Interviewer: The target is an HTH luxR-type domain-containing protein from Bacteroidota, and the starting design is an 88-residue minibinder.
Target sequence: MIRQIDSHLSSEEDWEVFESNFNQVHDQFFKRLKEAYPDLTPGDLRLAAYLKMNLTSKDISPLLNISLRGVENKRYRLRRKMNLGPEENLTEFLMQF
Starting design: SEEEFRRLAYAFEYELDRLRDLGRRSPSEEMLRELEEIMRKARRAVREVEEEMRRRGPSEELGFLYARFQNAYDDAYQLYKILRARLQ

Modelled complex:
Amino acid sequence: MIRQIDSHLSSEEDWEVFESNFNQVHDQFFKRLKEAYPDLTPGDLRLAAYLKMNLTSKDISPLLNISLRGVENKRYRLRRKMNLGPEENLTEFLMQF
Amino acid sequence: SEEEFRRLAYAFEYELDRLRDLGRRSPSEEMLRELEEIMRKARRAVREVEEEMRRRGPSEELGFLYARFQNAYDDAYQLYKILRARLQ
Repeated sequence: MIRQIDSHLSSEEDWEVFESNFNQVHDQFFKRLKEAYPDLTPGDLRLAAYLKMNLTSKDISPLLNISLRGVENKRYRLRRKMNLGPEENLTEFLMQF
Repeated sequence: SEEEFRRLAYAFEYELDRLRDLGRRSPSEEMLRELEEIMRKARRAVREVEEEMRRRGPSEELGFLYARFQNAYDDAYQLYKILRARLQ
């Protein structure tokens, strides 16, 4: 379960702990993603992790402390950064990492 | 029109919320067919918004509608896979 730290989530220590735990479970997901897409921001990486966990935009909104509209826009921009075509599914693509 | 696009995006989001809720308790083959229909309609909506942006130029609101339709497609696809796996 994701820790209840959404109103206070922004500490680099909190992100580092999340990233480390996530990598242990998901076989170096962040390492491979950063290697393939070195220009991804920390926010992009957090979003990618939440999508890989099958969280909805409504779930992600409080975790990133941004509006639902903001999450929807970040999802779109992320798929653009990954050069995905209209029929390629972002969450499915992220599963291969 | 933008209003028609907004109503369609809301309809997709409403149906996905409903299917997500119901699918947690009682997945069914009918839900898979409903999700396939949402995927088809969302793809068409993406193309229609793209065409509108070509005709009128891009705008913040059309860009957001594009994002909503793409996200609806992605969400329908993922829920389809989840429910299909549970029905086996």
How does the starting design sit?

Designer: Helix 3 of the binder does most of the work. Binder E61, D74 and D75 form salt bridges with target R69, R79 and R75, and binder N71 hydrogen-bonds to target E72. Binder F64 lies against target R69 and E72, while binder Y66 and A67 touch target Y76. Near the helix's end, binder Y77, Q78 and K81 meet target N89, T91 and E92. Helix 1 adds D17, paired with target K58, and R20, against target T56; helix 2 adds R43, paired with target E87. The poses and the effects on binding all come from a structure prediction model's assessment of the interface, not from measurement, so whether any of these designs really binds is unknown.

Interviewer: Start with E61D, on helix 3. It keeps the negative charge but shortens the side chain.

Designer: It is predicted to be tolerated, with no real change, and the starting design remains the current lead. E61 has a salt bridge with target R69; D61 holds no lasting contact with the target. The shorter acid probably falls short of the arginine, and the model seems to put little value on that pairing.

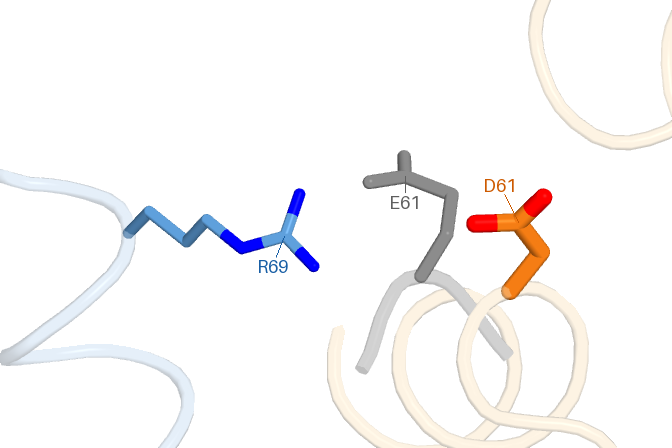
E61D beside target R69, with the old side chain in gray, the new one in orange and the target in blue. In every panel, a dashed line is a polar contact in that particular model; some don't hold up in repeat predictions, and the text doesn't count them.

Interviewer: Next is Y77Q, further along helix 3, where the tyrosine lies against target N89.

Designer: Predicted affinity increases by a large margin, so Y77Q is carried forward in the current lead. Q77 still touches target N89, but now also hydrogen-bonds to it and to the backbone of target E87. Nearby, binder Y73 reaches target E87 and binder K81 rests on target E92. A likely reason is that a polar amide suits this polar loop better than an aromatic ring does.

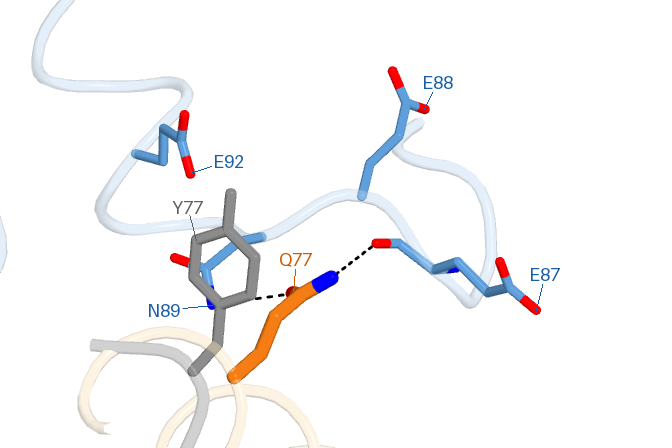
Y77Q near target E87, E88, N89 and E92.

Interviewer: What about F64H? That swaps one aromatic ring for a more polar one, against target R69 and E72.

Designer: This mutant is less likely to bind, by the model, and the current lead stays. H64 keeps its contact with target R69 and gains a hydrogen bond to target E72. Around it, though, binder N71 loses its side-chain hydrogen bond and its close contact with target E72, and binder R43 comes away from target E87. The new bond apparently doesn't make up for those losses.

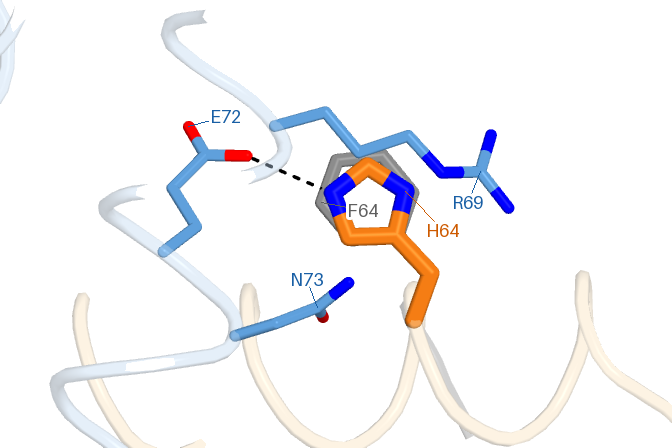
F64H near target R69, E72 and N73.

Interviewer: Then D74N, which removes a charge while barely changing the size.

Designer: It is predicted to be strongly damaging, and the lead is unchanged. In the lead, D74 forms a salt bridge with target R79, and its backbone hydrogen-bonds to target N89. With N74, the model can't settle on a way for the two proteins to dock. Asparagine is neutral, so losing the charge opposite an arginine is the probable cause.

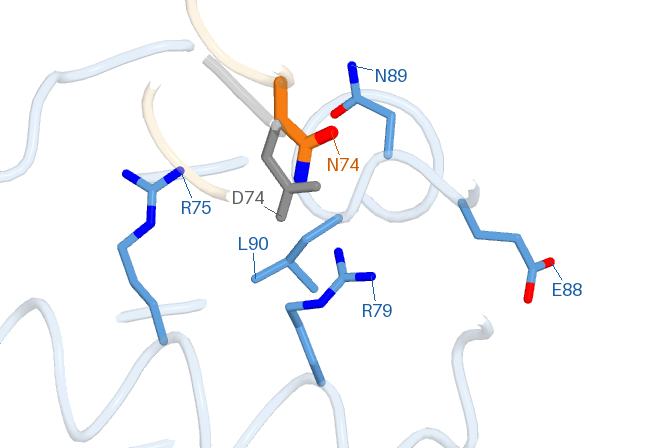
D74N near target R75, R79, E88, N89 and L90.

Interviewer: D75W changes the neighbouring acid to a large aromatic residue.

Designer: That is expected to hurt badly, so D75 stays. The aspartate has a salt bridge with target R75, whereas the tryptophan mutant has no dependable docked arrangement. Tryptophan can't supply the negative charge, and its bulk may be a problem too; one mutation can't separate the two.

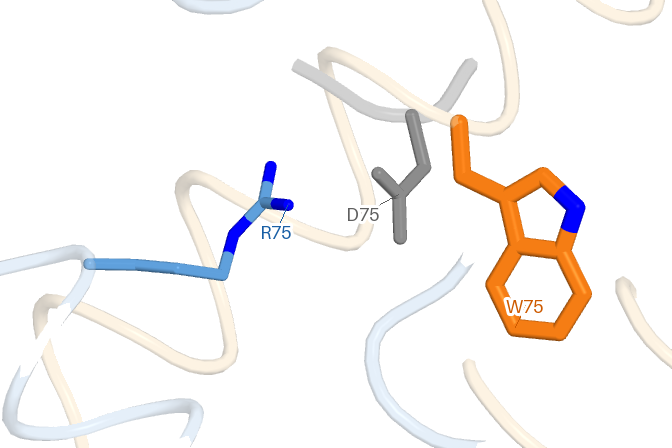
D75W near target R75.

Interviewer: And N71E, one helical turn before D75?

Designer: The mutation is predicted to destabilize the complex severely, and the lead keeps N71. That asparagine hydrogen-bonds to both the side chain and the backbone of target E72, touches target R75 as well, and makes a backbone hydrogen bond to R75. E71 leaves the model without a reliable pose. A longer, negatively charged side chain next to target E72 is a plausible source of trouble.

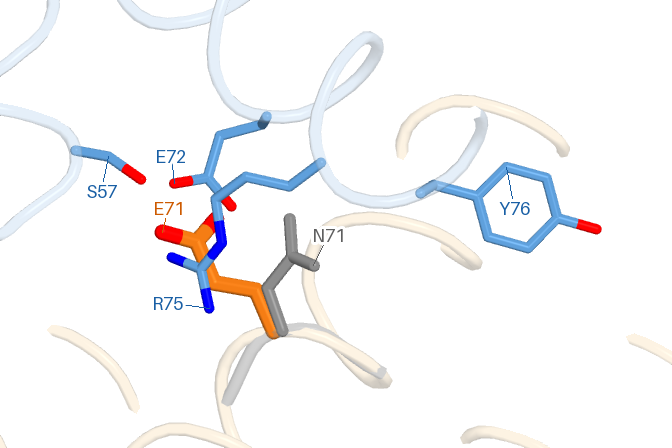
N71E laid onto the earlier design's pose, near target S57, E72, R75 and Y76.

Interviewer: D74E keeps the acid at position 74 but makes it longer.

Designer: Predicted affinity decreases, though this mutant still docks, and the lead stays with D74. E74 gives up target R79 and pairs with target R75 instead. It keeps the backbone hydrogen bond to target N89 and adds contacts with target N89, L90 and T91. Elsewhere, binder F64 shifts from target E72 to N73, and binder K81 loses its contact with target E92. The extra length seems to redirect the charge, and the added contacts don't compensate.

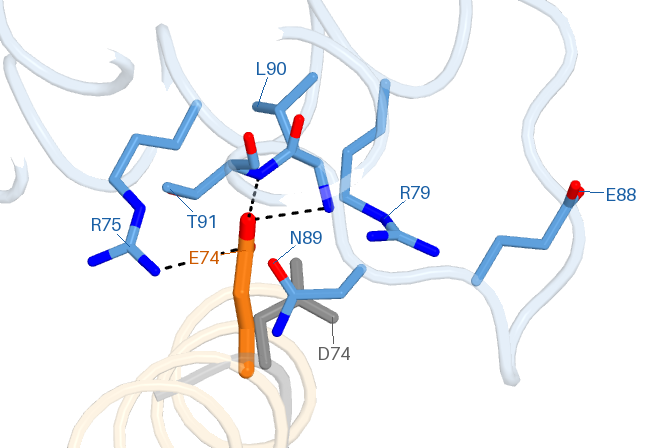
D74E near target R75, R79, E88, N89, L90 and T91.

Interviewer: N71Q keeps the amide and lengthens the side chain.

Designer: The mutant is far less likely to bind, by the model, so N71 remains in the lead. The asparagine's contacts with target E72 and R75 have no trustworthy replacement, because the predicted docking falls apart. Q71 has the same chemical group and no charge, so the added length is the likeliest culprit.

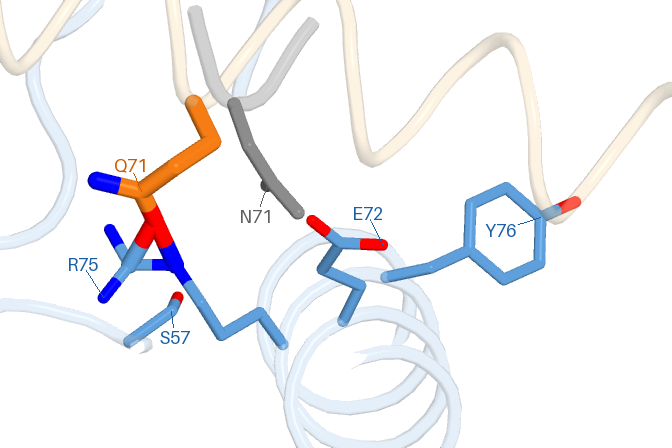
N71Q near target S57, E72, R75 and Y76.

Interviewer: F64L replaces the ring with a greasy, non-aromatic side chain.

Designer: It is predicted to be damaging, and the lead holds on to F64. Where the phenylalanine lies against target R69 and E72, L64 only grazes R69. Binder E61 also loses its salt bridge with target R69, and binder K81 its contact with target E92. Leucine is greasy too, so the broad, flat ring itself probably matters here.

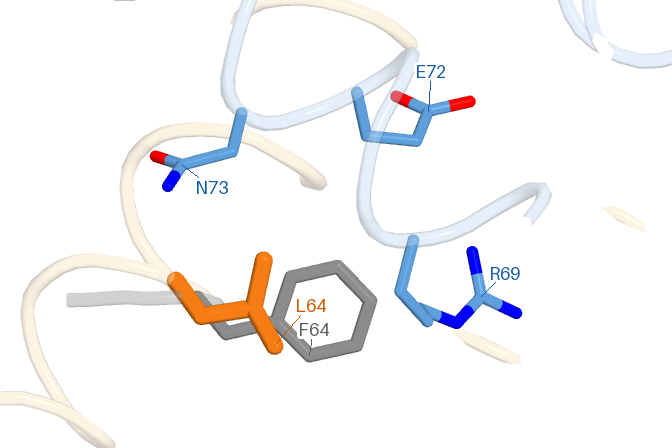
F64L near target R69, E72 and N73.

Interviewer: On helix 1, R20K trades one positive charge for another.

Designer: Predicted affinity drops sharply, and R20 is retained. The arginine rests against target T56, while the lysine mutant has no pose the model trusts. That single contact doesn't explain so large a loss, and the charge hasn't changed, so the cause stays open.

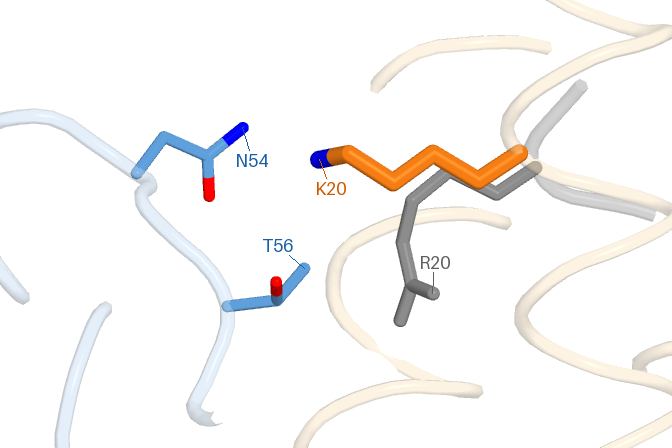
R20K near target N54 and T56.

Interviewer: Q78V puts a small greasy side chain where the glutamine hydrogen-bonds to target N54 and touches target T91.

Designer: The mutation is expected to help, and it joins Y77Q in the current lead. V78 gives up the bond to target N54 but keeps touching target T91. Binder D74 now lies against target N89 and hydrogen-bonds to the backbone of target L90, although binder Y73 leaves target E87. Valine may simply suit the threonine's methyl group.

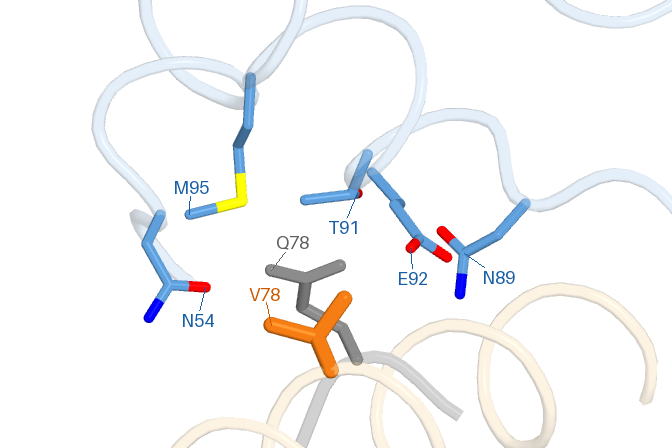
Q78V near target N54, N89, T91, E92 and M95.

Interviewer: D74L makes position 74 greasy.

Designer: It is predicted to destabilize the complex strongly, so the lead doesn't change. D74 now serves target R79, N89 and L90 together, and with L74 no convincing docked pose is left. Leucine offers neither charge nor hydrogen bonding to an arginine.

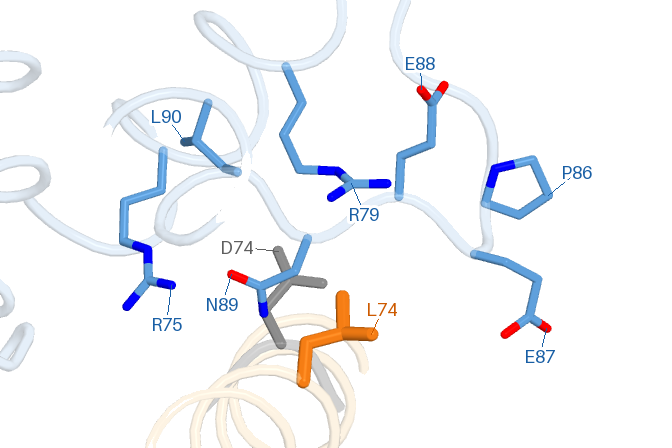
D74L near target R75, R79, P86, E87, E88, N89 and L90.

Interviewer: Y66A cuts the tyrosine that lies against target Y76 down to a methyl group.

Designer: Predicted affinity increases greatly, and Y66A enters the current lead alongside Y77Q and Q78V. A66 still touches target Y76. Binder E50, on helix 2, gains a hydrogen bond to target Y76 and a salt bridge with target R80. Binder Q70 also moves against target Y76, giving up its hydrogen bond to the backbone of target P86. The smaller side chain may make room for these neighbours.

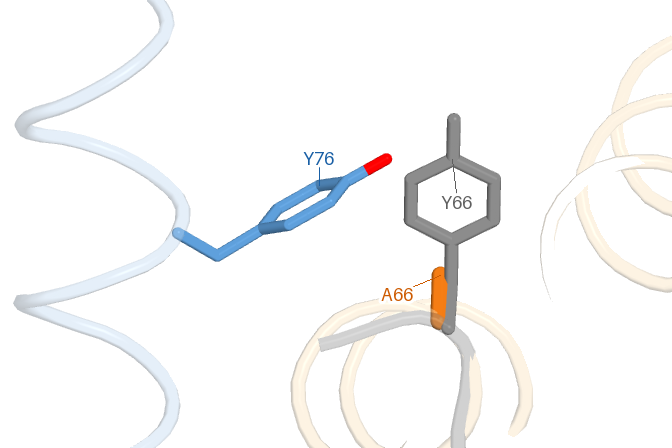
Y66A near target Y76.

Interviewer: R68K is another exchange of positive charges, close to target E72.

Designer: The model sees it as neutral, and the lead stays as it is. Both R68 and K68 have only a marginal contact with target E72. Binder E13 swings from target E72, a like charge, to a salt bridge with target K58, while binder A66 loses touch with target Y76. With the same charge at the edge of the interface, little change is unsurprising.

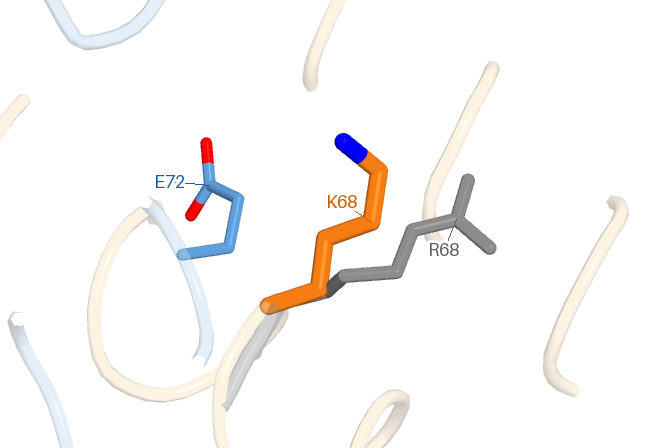
R68K near target E72.

Interviewer: D74S gives position 74 a short polar side chain.

Designer: This one is expected to hurt a great deal, and D74 stays. The backbone hydrogen bond to target N89 survives, but the side chain's contacts with target R79, N89 and L90 all go. Binder E50 also loses its salt bridge with target R80. The backbone bond alone is evidently not enough, which again points to the missing acid.

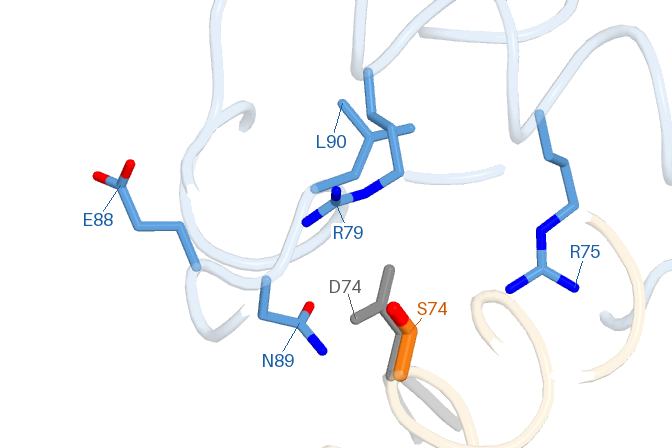
D74S near target R75, R79, E88, N89 and L90.

Interviewer: R43E reverses the charge on helix 2, where the arginine pairs with target E87.

Designer: It is predicted to be tolerated, about level with the lead, which keeps R43. The arginine touches target P86 and has a salt bridge with target E87; E43 instead places like charge near E87. On charge alone a loss would be expected, so the contacts don't explain this result. The model appears to give this pairing little weight.

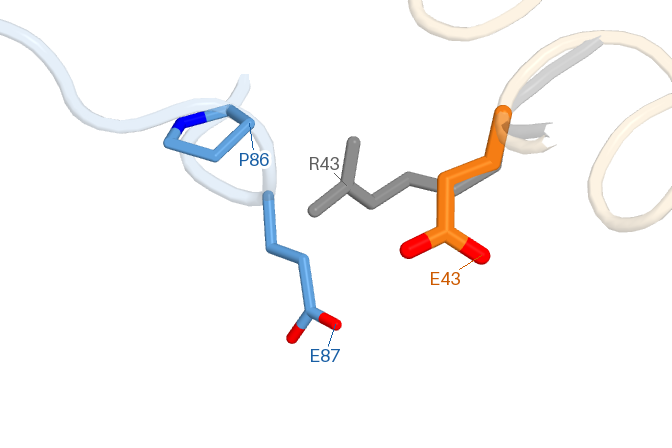
R43E near target P86 and E87.

Interviewer: N71R brings a long, positively charged side chain to position 71.

Designer: The mutant is much less likely to bind, by the model, and N71 is kept. The hydrogen bonds to target E72 and the contact with target R75 give way to an unresolved pose. Opposite charge to E72 doesn't rescue it. Like E71 and Q71, R71 is longer than asparagine, so size is the reason that fits all three.

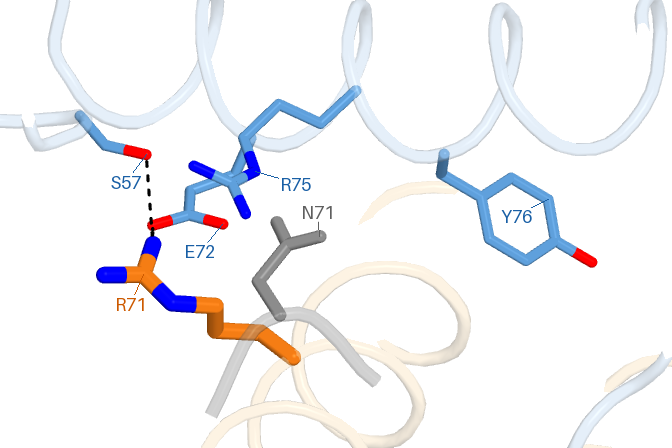
N71R near target S57, E72, R75 and Y76.

Interviewer: And K81S, near the end of helix 3, facing target E92?

Designer: It makes practically no difference to predicted affinity, and the lead keeps K81. The lysine's salt bridge with target E92 becomes a hydrogen bond from S81, and binder V78 now touches E92 as well. Those contacts may make up for the lost charge pair.

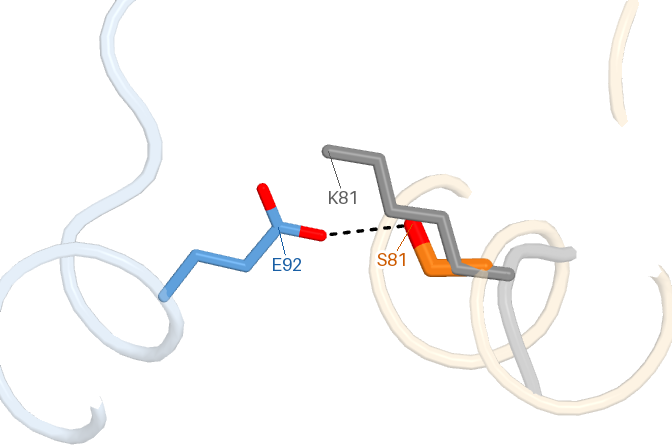
K81S near target E92.

Interviewer: So which design ends up on top?

Designer: The one carrying Y77Q, Q78V and Y66A, which is predicted to bind far better than the starting design.
Final design: SEEEFRRLAYAFEYELDRLRDLGRRSPSEEMLRELEEIMRKARRAVREVEEEMRRRGPSEELGFLAARFQNAYDDAQVLYKILRARLQ

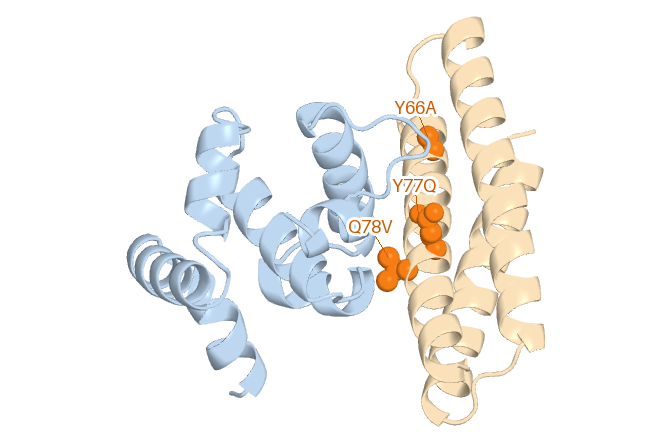
The whole final complex, with the target in pale blue, the binder in pale orange and the side chains that differ from the start as orange spheres.

Interviewer: What does this target want from a binder?

Designer: The predictions favor a helix that matches its arginines and its polar loop precisely. Position 74 wants aspartate: the neutral replacements fare far worse, and the longer glutamate also loses ground, so both charge and length count. Position 71 wants asparagine, since all three longer side chains fail badly, whatever their charge. Position 64 favors phenylalanine over histidine or leucine. An acid at 75, facing target R75, looks important, and so does arginine at 20, but each rests on a single mutation, and the second lacks a clear explanation.

Beside target Y76, a small residue at 66 is favored over a bulky one. Glutamine at 77 suits the loop around target E87 and N89, and valine at 78 suits target T91. Each of these three was tried on its own, though neighbouring contacts shifted too, so the exact source of each gain is uncertain.

Positions 43, 61, 68 and 81 tolerate the changes tried, even where a salt bridge disappears. The predictions therefore advise against counting every charge pair as equally valuable, against removing the acid at 74, and against lengthening the side chain at 71.